User: An isoleucine on one of the target's strands offers its backbone to a partner strand and its side chain to a hydrophobic patch. How does a minibinder engage such a site? The target is a Halobacterial output domain-containing protein from Nocardioides seonyuensis, possibly just one domain of it.

Target: MTTSNGSAAGVVLRVRLVSGDSIDVTYEDPGAEDDDALVDHVVSTLSGDSGVLRCRHGDRLLVLYARGVAVIEVAPRGAVL

Starting binder: GEEEEEGKLYVFDIPLDSKLRAALSYVLFFLRAAGIRFIAVLKGDRLRLYIRPKNLSKKELRKIIEAAKRRAEAYLAAEAAQ

This is the structural model for those sequences.
């Protein structure tokens, strides 16, 4: 409960859009046990009825549409993006 | 409709050697050109494709994926020769 810069349960994803553009986003879920669980939640959400993922780019909330996503890259822990 | 449940989600785990990883953009392009809707997740040397088919069996999907891989590698090889 004292961590200021550590991630509690988050993963950094590089999202390549179908346009060719890329954007790095953070997806957080406090209940997730590890990165694989976080990725499973992202896929489940994008594959679901809405096909819409809420995530963050810096301080901004982003709404990603599944139709606009070409590939999701999961950064290794400790990698600088 | 009567079938409100989400369709079956097929998962394909594809290990990426150096050649296939270099052709990855082309693999995804050829899959999309074949009309396949998917979510692709890349982590390390693994590509995982999540596909919810409409009228394709898993065997048919695997054939399409293998064809896209071969076409992508051939395209990259031809491009590199230039």
């Amino acid at each position: 409960m004292t961590t200021s810069n550590g991630s509690a349960a988050g993963v950094v994803l590089r999202v390549r859009l179908v346009s060719g553009d890329s954007i790095d986003v953070t997806y957080e879920d406090p209940g997730a046990e590890d990165d694989d669980a976080l990725v499973d939640h992202v896929v489940s959400t994008l594959s679901g009825d809405s096909g819409v993922l809420r995530c963050r780019h810096g301080d901004r909330l982003l709404v990603l549409y599944a139709r606009g996503v070409a590939v999701i890259e999961v950064a290794p822990r400790g990698a600088v993006l | 409709g009567e079938e409100e449940e989400e369709g079956k989600l097929y998962v394909f785990d594809i290990p990426l050697d150096s050649k296939l990883r270099a052709a990855l953009s082309y693999v995804l392009f050829f899959l999309r050109a074949a009309g396949i809707r998917f979510i692709a997740v890349l982590k390390g040397d693994r590509l995982r494709l999540y596909i919810r088919p409409k009228n394709l069996s898993k065997k048919e999907l695997r054939k399409i994926i293998e064809a896209a891989k071969r076409r992508a590698e051939a395209y990259l090889a031809a491009e590199a020769a230039q």

Reply: All structures and binding effects here are predicted by computation, and none is measured. That isoleucine is the target's Ile72. The binder's second strand pairs with it through the backbones of Ala40 and Leu42, and Leu42 also hydrogen-bonds to target Val74. Binder Ile39, Val41 and Tyr50 rest against a neighbouring target helix carrying Val39 and Val43. Each variant edits the best design so far and is compared with it.

User: What does V41M do?

Reply: It ranks far lower, so the starting design stays. Binder Val41 sits mid-strand against target Val39, and with methionine no reliable complex is predicted. A long, unbranched side chain may fit this space poorly and support the strand less well.

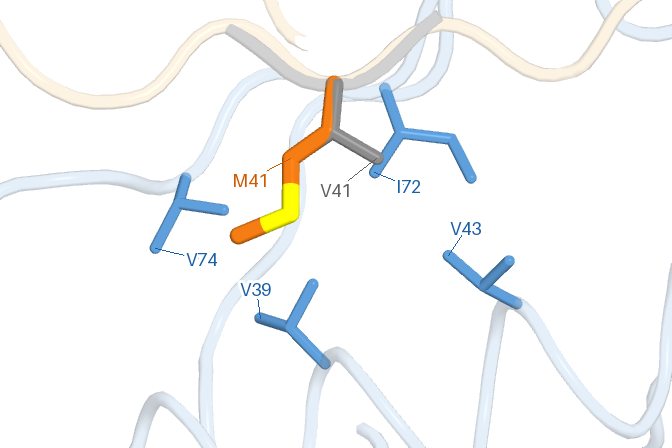
V41M laid onto the earlier pose near target Val39, Val43, Ile72 and Val74, with the old side chain gray, the new one orange and target residues blue. Each close-up shows one of several predicted models, with close polar atoms joined by dashes; only those that persist from model to model count as bonds in the text.

User: And L9F/K43I/Y50E/R52Q?

Reply: This variant is expected to hurt badly, and its placement becomes uncertain. In the starting binder, Lys43 forms a salt bridge with target Asp36, Tyr50 covers target Val43, and Arg52 hydrogen-bonds to the backbone of target Ser47. Leu9 has no steady contact. Removing positive charges and adding a negative one near an acidic helix could be costly, but no edit can be singled out.

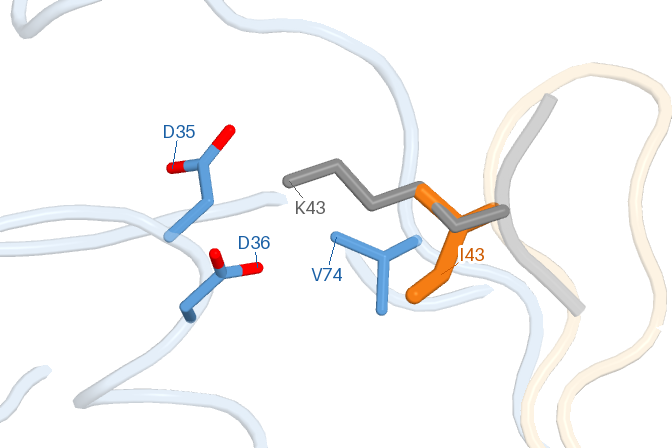
K43I beside target Asp35, Asp36 and Val74.

User: How does R32P fare?

Reply: It ranks lower. Arg32, in the binder's first helix, grazes target Val18, Val69 and Ala70, while proline makes no lasting contact. Proline also lacks the amide hydrogen a helix uses, so local distortion may add to the loss.

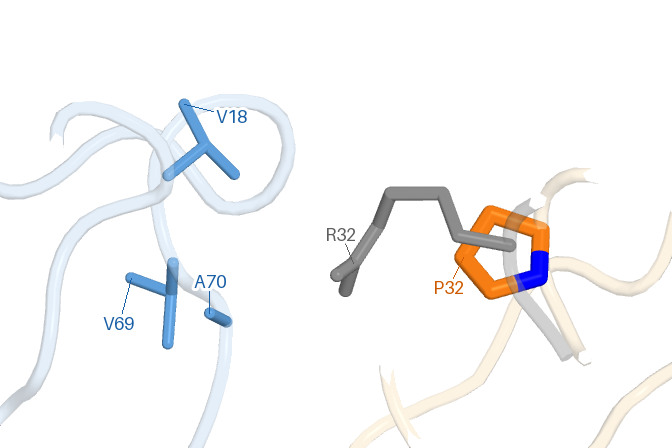
R32P near target Val18, Val69 and Ala70.

User: What about Y50S?

Reply: Y50S ranks higher and becomes the best design so far. On the binder's third strand, tyrosine lies against target Val43, which serine only brushes. Elsewhere, binder Arg48 gains a salt bridge with target Asp40, and binder Arg32 a hydrogen bond to the backbone of target Ala70. Removing the bulky ring may let the two proteins settle into a better fit.

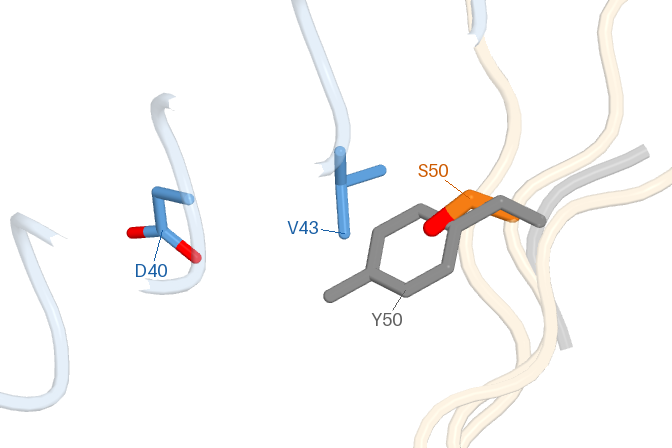
Y50S with target Asp40 and Val43.

User: What happens with L9V/L42Q/K43N?

Reply: The variant ranks much lower and is dropped. Binder Leu9, in a loop, now rests on target Ser47, and valine loses that contact. Gln42 keeps the backbone bonds but gives up leucine's packing against target Glu73. Asn43 still meets target Val74 but loses the salt bridge to Asp36. Strand pairing alone appears insufficient, though the losses cannot be separated.

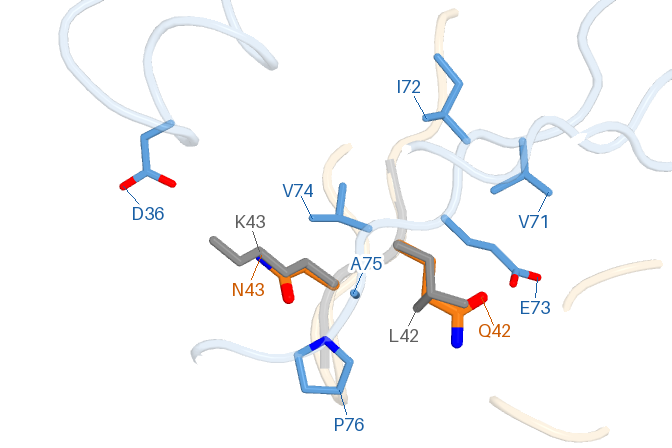
L42Q and K43N near target Asp36 and the stretch from Val71 to Pro76.

User: And K19S/A40P/V41I/L76Y?

Reply: Together they are expected to hurt a great deal. Binder helix positions 19 and 76 have no steady target contact before or after. Pro40 keeps alanine's contacts with target Val71 and Ile72, and Ile41 extends from target Val39 to Val43 and Ile72. These contacts don't explain the drop. Proline in a pairing strand is a suspect, but this variant does not isolate it.

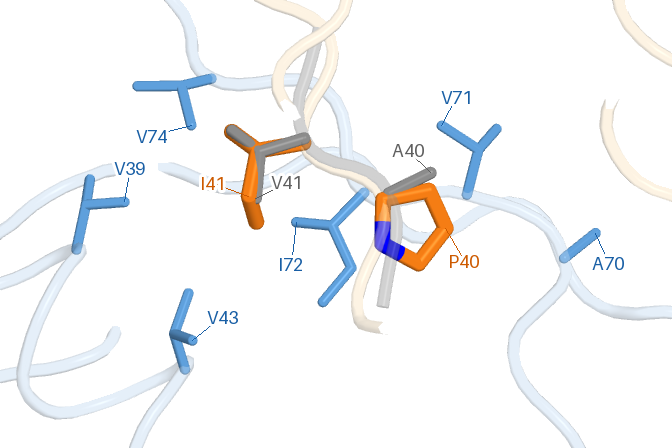
A40P and V41I among target Val39, Val43, Val71 and Ile72.

User: How about L28R/R32K/S50R/R52K?

Reply: It ranks far lower, with no dependable binding arrangement. The edits put a charge at binder position 28, where leucine lightly meets target Ala70 and Val71, and restore bulk at position 50. They also replace the arginines that bond to the target backbone at Ala70 and Ser47. Lysine may not reproduce those bonds, but any of these edits could contribute.

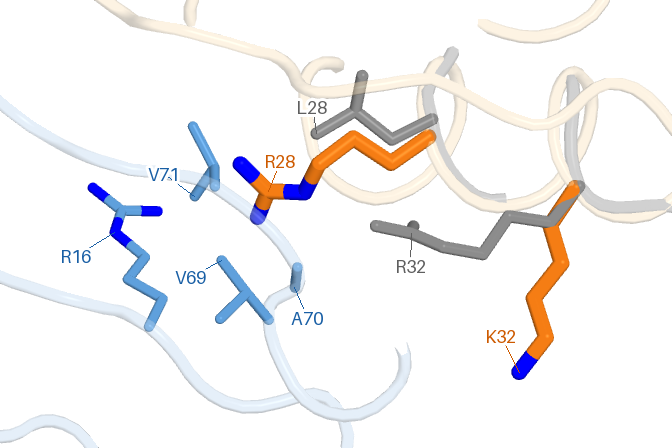
L28R and R32K laid onto the earlier pose near target Arg16, Val69, Ala70 and Val71.

User: What does S25D do?

Reply: It leaves the ranking about the same and is not kept. Ser25, in the binder's first helix, has no steady contact, whereas aspartate forms a salt bridge with target Arg16. The new attraction may only just repay the cost of taking both charges partly out of water.

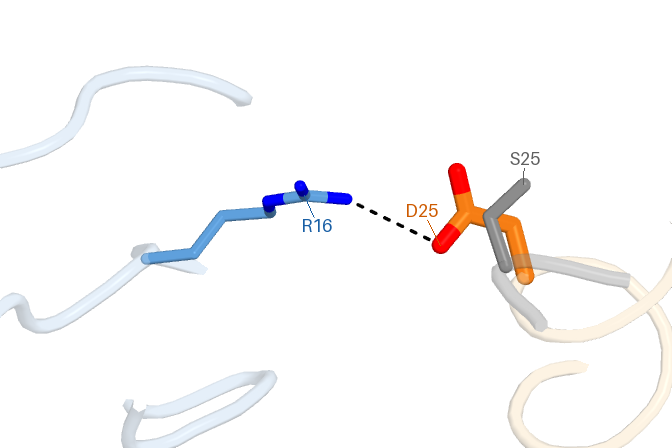
S25D with target Arg16.

User: And K43F?

Reply: That edit is expected to hurt, so lysine stays. On the binder's pairing strand, phenylalanine keeps the contact with target Val74 and adds Val39, but cannot form the salt bridge with Asp36. Extra hydrophobic contact seems a poor trade for the charge here.

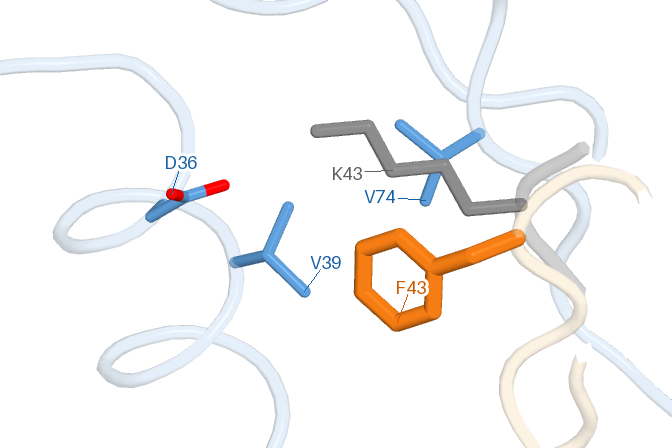
K43F among target Asp36, Val39 and Val74.

User: What about L9E?

Reply: L9E ranks lower. The binder's loop leucine lies against target Ser47, while glutamate loses that contact and only skims target Val43. A carboxylate probably suits this largely nonpolar part of the helix less well.

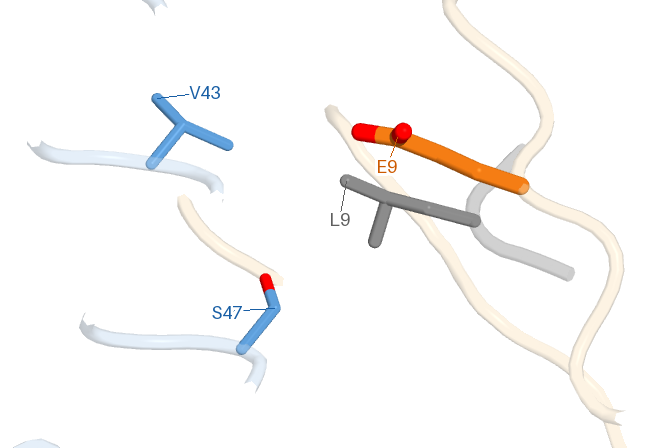
L9E near target Val43 and Ser47.

User: How does E6S/I39V/L42I fare?

Reply: It ranks higher, and all three edits carry forward. Binder Val39 retains isoleucine's contacts with target Val43 and Leu46 and adds Ser47. Binder Ile42 keeps the backbone bonds and the contact with target Glu73, and adds Val71. Loop position 6 makes no steady contact either way. Isoleucine's branching close to the backbone favors strands and may help at position 42, but the credit belongs to the set.

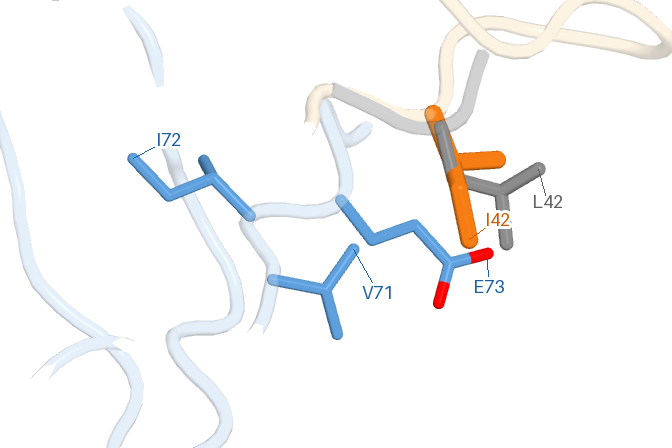
L42I beside target Val71, Ile72 and Glu73.

User: What does A40P do alone?

Reply: It ranks far lower. Binder Pro40 still touches target Val71 and keeps a backbone bond with Ile72, but binder Leu9 loses target Ser47. That seems little for so large a drop. Proline cannot donate a backbone hydrogen bond and may strain the paired strand, which could also account for the earlier variant containing it.

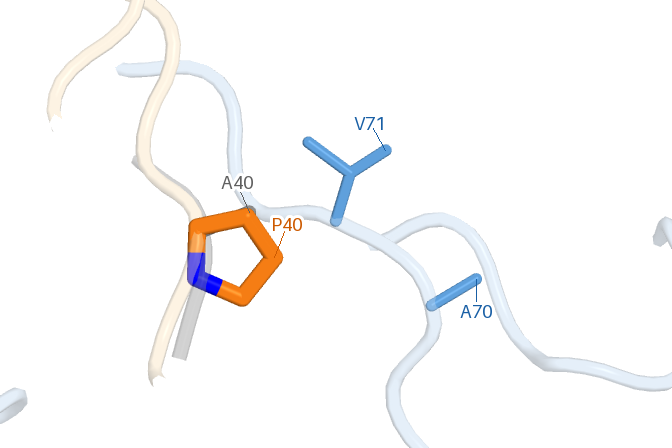
A40P near target Ala70 and Val71.

User: And R37I/I42F/K43H?

Reply: This set is expected to hurt severely, and the complex can no longer be modelled with confidence. Binder Arg37 has only glancing contact with target Leu46 and Gly48. More plausible causes are an aromatic ring where Ile42 fits against target Val71 and Glu73, and a mostly neutral histidine facing target Asp36, though neither is isolated.

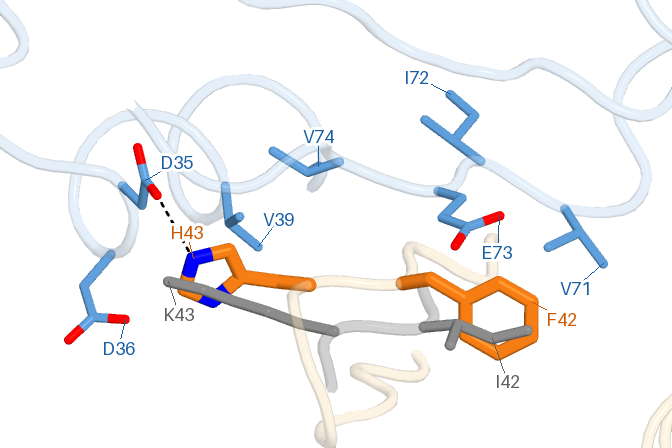
I42F and K43H near target Asp36, Val71, Glu73 and Val74.

User: What about V39A/I42V/K43L/R52L?

Reply: The ranking falls far lower, with no trustworthy placement. Binder positions 39 and 42 shrink, leaving less to cover the target's helix and strand. Leucines at 43 and 52 cannot make the side-chain bonds to target Asp36 and Ser47. Packing and polar anchoring probably both suffer.

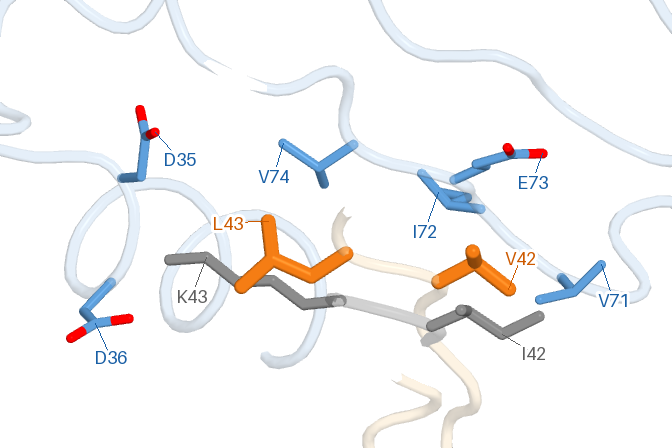
I42V and K43L near target Asp36, Val71, Glu73 and Val74.

User: How about R21A/F38L/K43R/S50G?

Reply: It ranks about level, so the best design so far stands. Binder Arg43 bridges to target Asp35 in place of Asp36 and touches Val39 as well as Val74. Binder Arg48 picks up target Asp36 and Val39, and binder Val41 reaches target Val43. Gly50 lightly meets target Val43 and Ser47, Leu38 loses a faint contact with target Ala70, and position 21 still has no steady partner. The added contacts bring no net predicted gain.

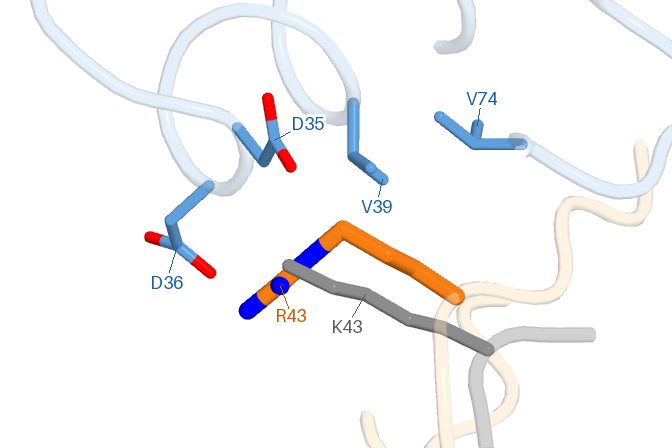
K43R among target Asp35, Asp36, Val39 and Val74.

User: And L28E/A40K/V41A/R48K?

Reply: It is expected to hurt greatly, and how it would dock is unclear. Binder Leu28 and Ala40 both rest on target Val71, so two charges arrive at a hydrophobic spot. Ala41 offers less to target Val39, and lysine replaces the arginine paired with target Asp40. Disrupted hydrophobic packing is a likely cause, though the edits are not tested apart.

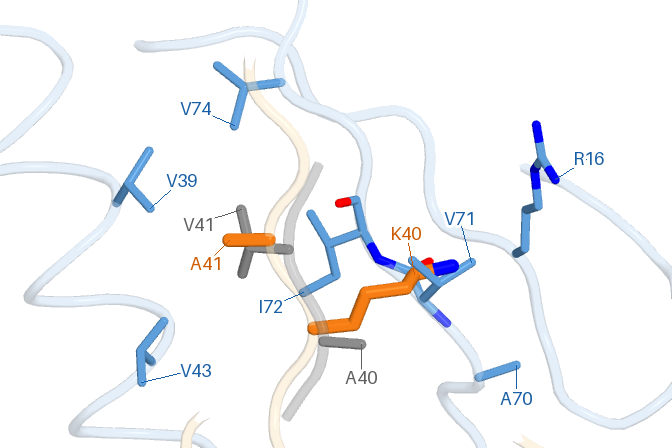
A40K and V41A laid onto the earlier pose near target Val39, Val43, Val71 and Ile72.

User: What happens with L28F/F38L/I42L/R48D?

Reply: This variant ranks much lower. Binder Phe28 touches target Ala70 as well as Val71, but Leu38 loses its slight contact with Ala70. Leu42 loses target Val71 and the backbone bond to Val74. Asp48 gives up the salt bridge with target Asp40 and may repel it. Weaker pairing and reversed charge could both contribute.

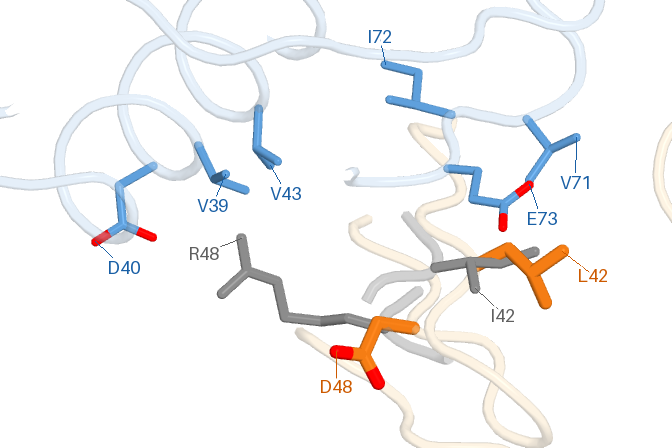
I42L and R48D near target Asp40, Val71, Ile72 and Glu73.

User: What does K43R do alone?

Reply: It makes little difference to the ranking, and lysine stays. The binder's arginine preserves the salt bridge with target Asp36 and the contact with Val74, and also touches Asp35. Either long, positive side chain appears to serve.

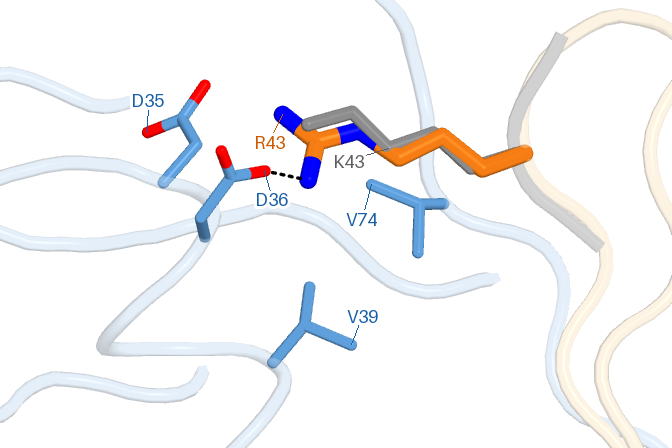
K43R with target Asp35, Asp36, Val39 and Val74.

User: And S25D/V41I/K54D/A72G?

Reply: The variant ranks higher and is kept whole. Binder Ile41 touches target Val43 and Ile72 in addition to Val39, and binder Asp25 pairs with target Arg16. Binder positions 54, in a loop, and 72, in the second helix, have no steady contact before or after. Since S25D alone changed little on an earlier design, fuller packing by Ile41 is a plausible source of the gain, but it is not isolated. Its earlier poor showing came alongside A40P, which ranks far lower by itself.

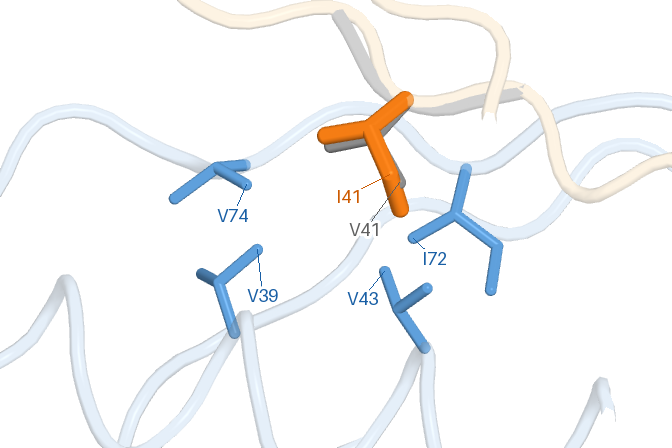
V41I among target Val39, Val43, Ile72 and Val74.

User: Which design is best overall?

Reply: That last variant, which ranks far higher than the start and has a confidently predicted interface. It carries E6S/S25D/I39V/V41I/L42I/Y50S/K54D/A72G.

Final binder: GEEEESGKLYVFDIPLDSKLRAALDYVLFFLRAAGIRFVAIIKGDRLRLSIRPDNLSKKELRKIIEAAKRRGEAYLAAEAAQ

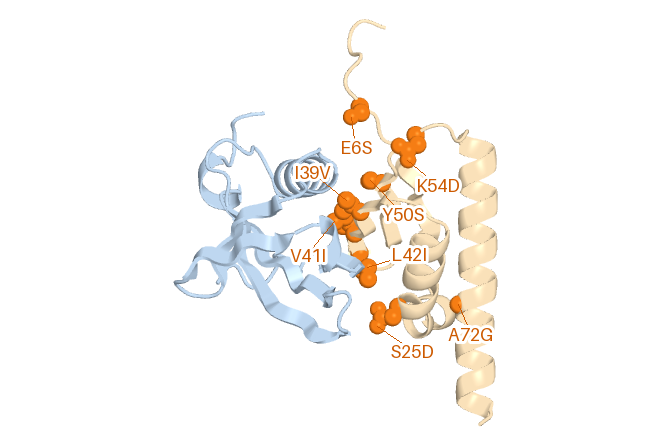
The whole final complex, with the target pale blue, the binder pale orange and side chains that differ from the start as orange spheres.

User: What does this target want from a binder?

Reply: The predictions favor a strand whose positions 40 and 42 pair with the backbone of target Ile72 and Val74, with alanine at 40 and branched hydrophobic side chains around it. Binder Val39 and Ile41 cover the target helix, while Ile42 and Leu28 meet target Val71.

Around that core, they favor lysine or arginine at binder position 43 facing target Asp36, and a small residue at 50. The best design also keeps Arg48 against target Asp40, and Leu9 and Arg52 at target Ser47, although those arginines are only ever changed alongside other edits. The salt bridge from binder Asp25 to target Arg16 looks optional.

They argue against proline at binder positions 32 and 40, methionine at 41, glutamate at 9, and trading the positive charge at 43 for a hydrophobic side chain.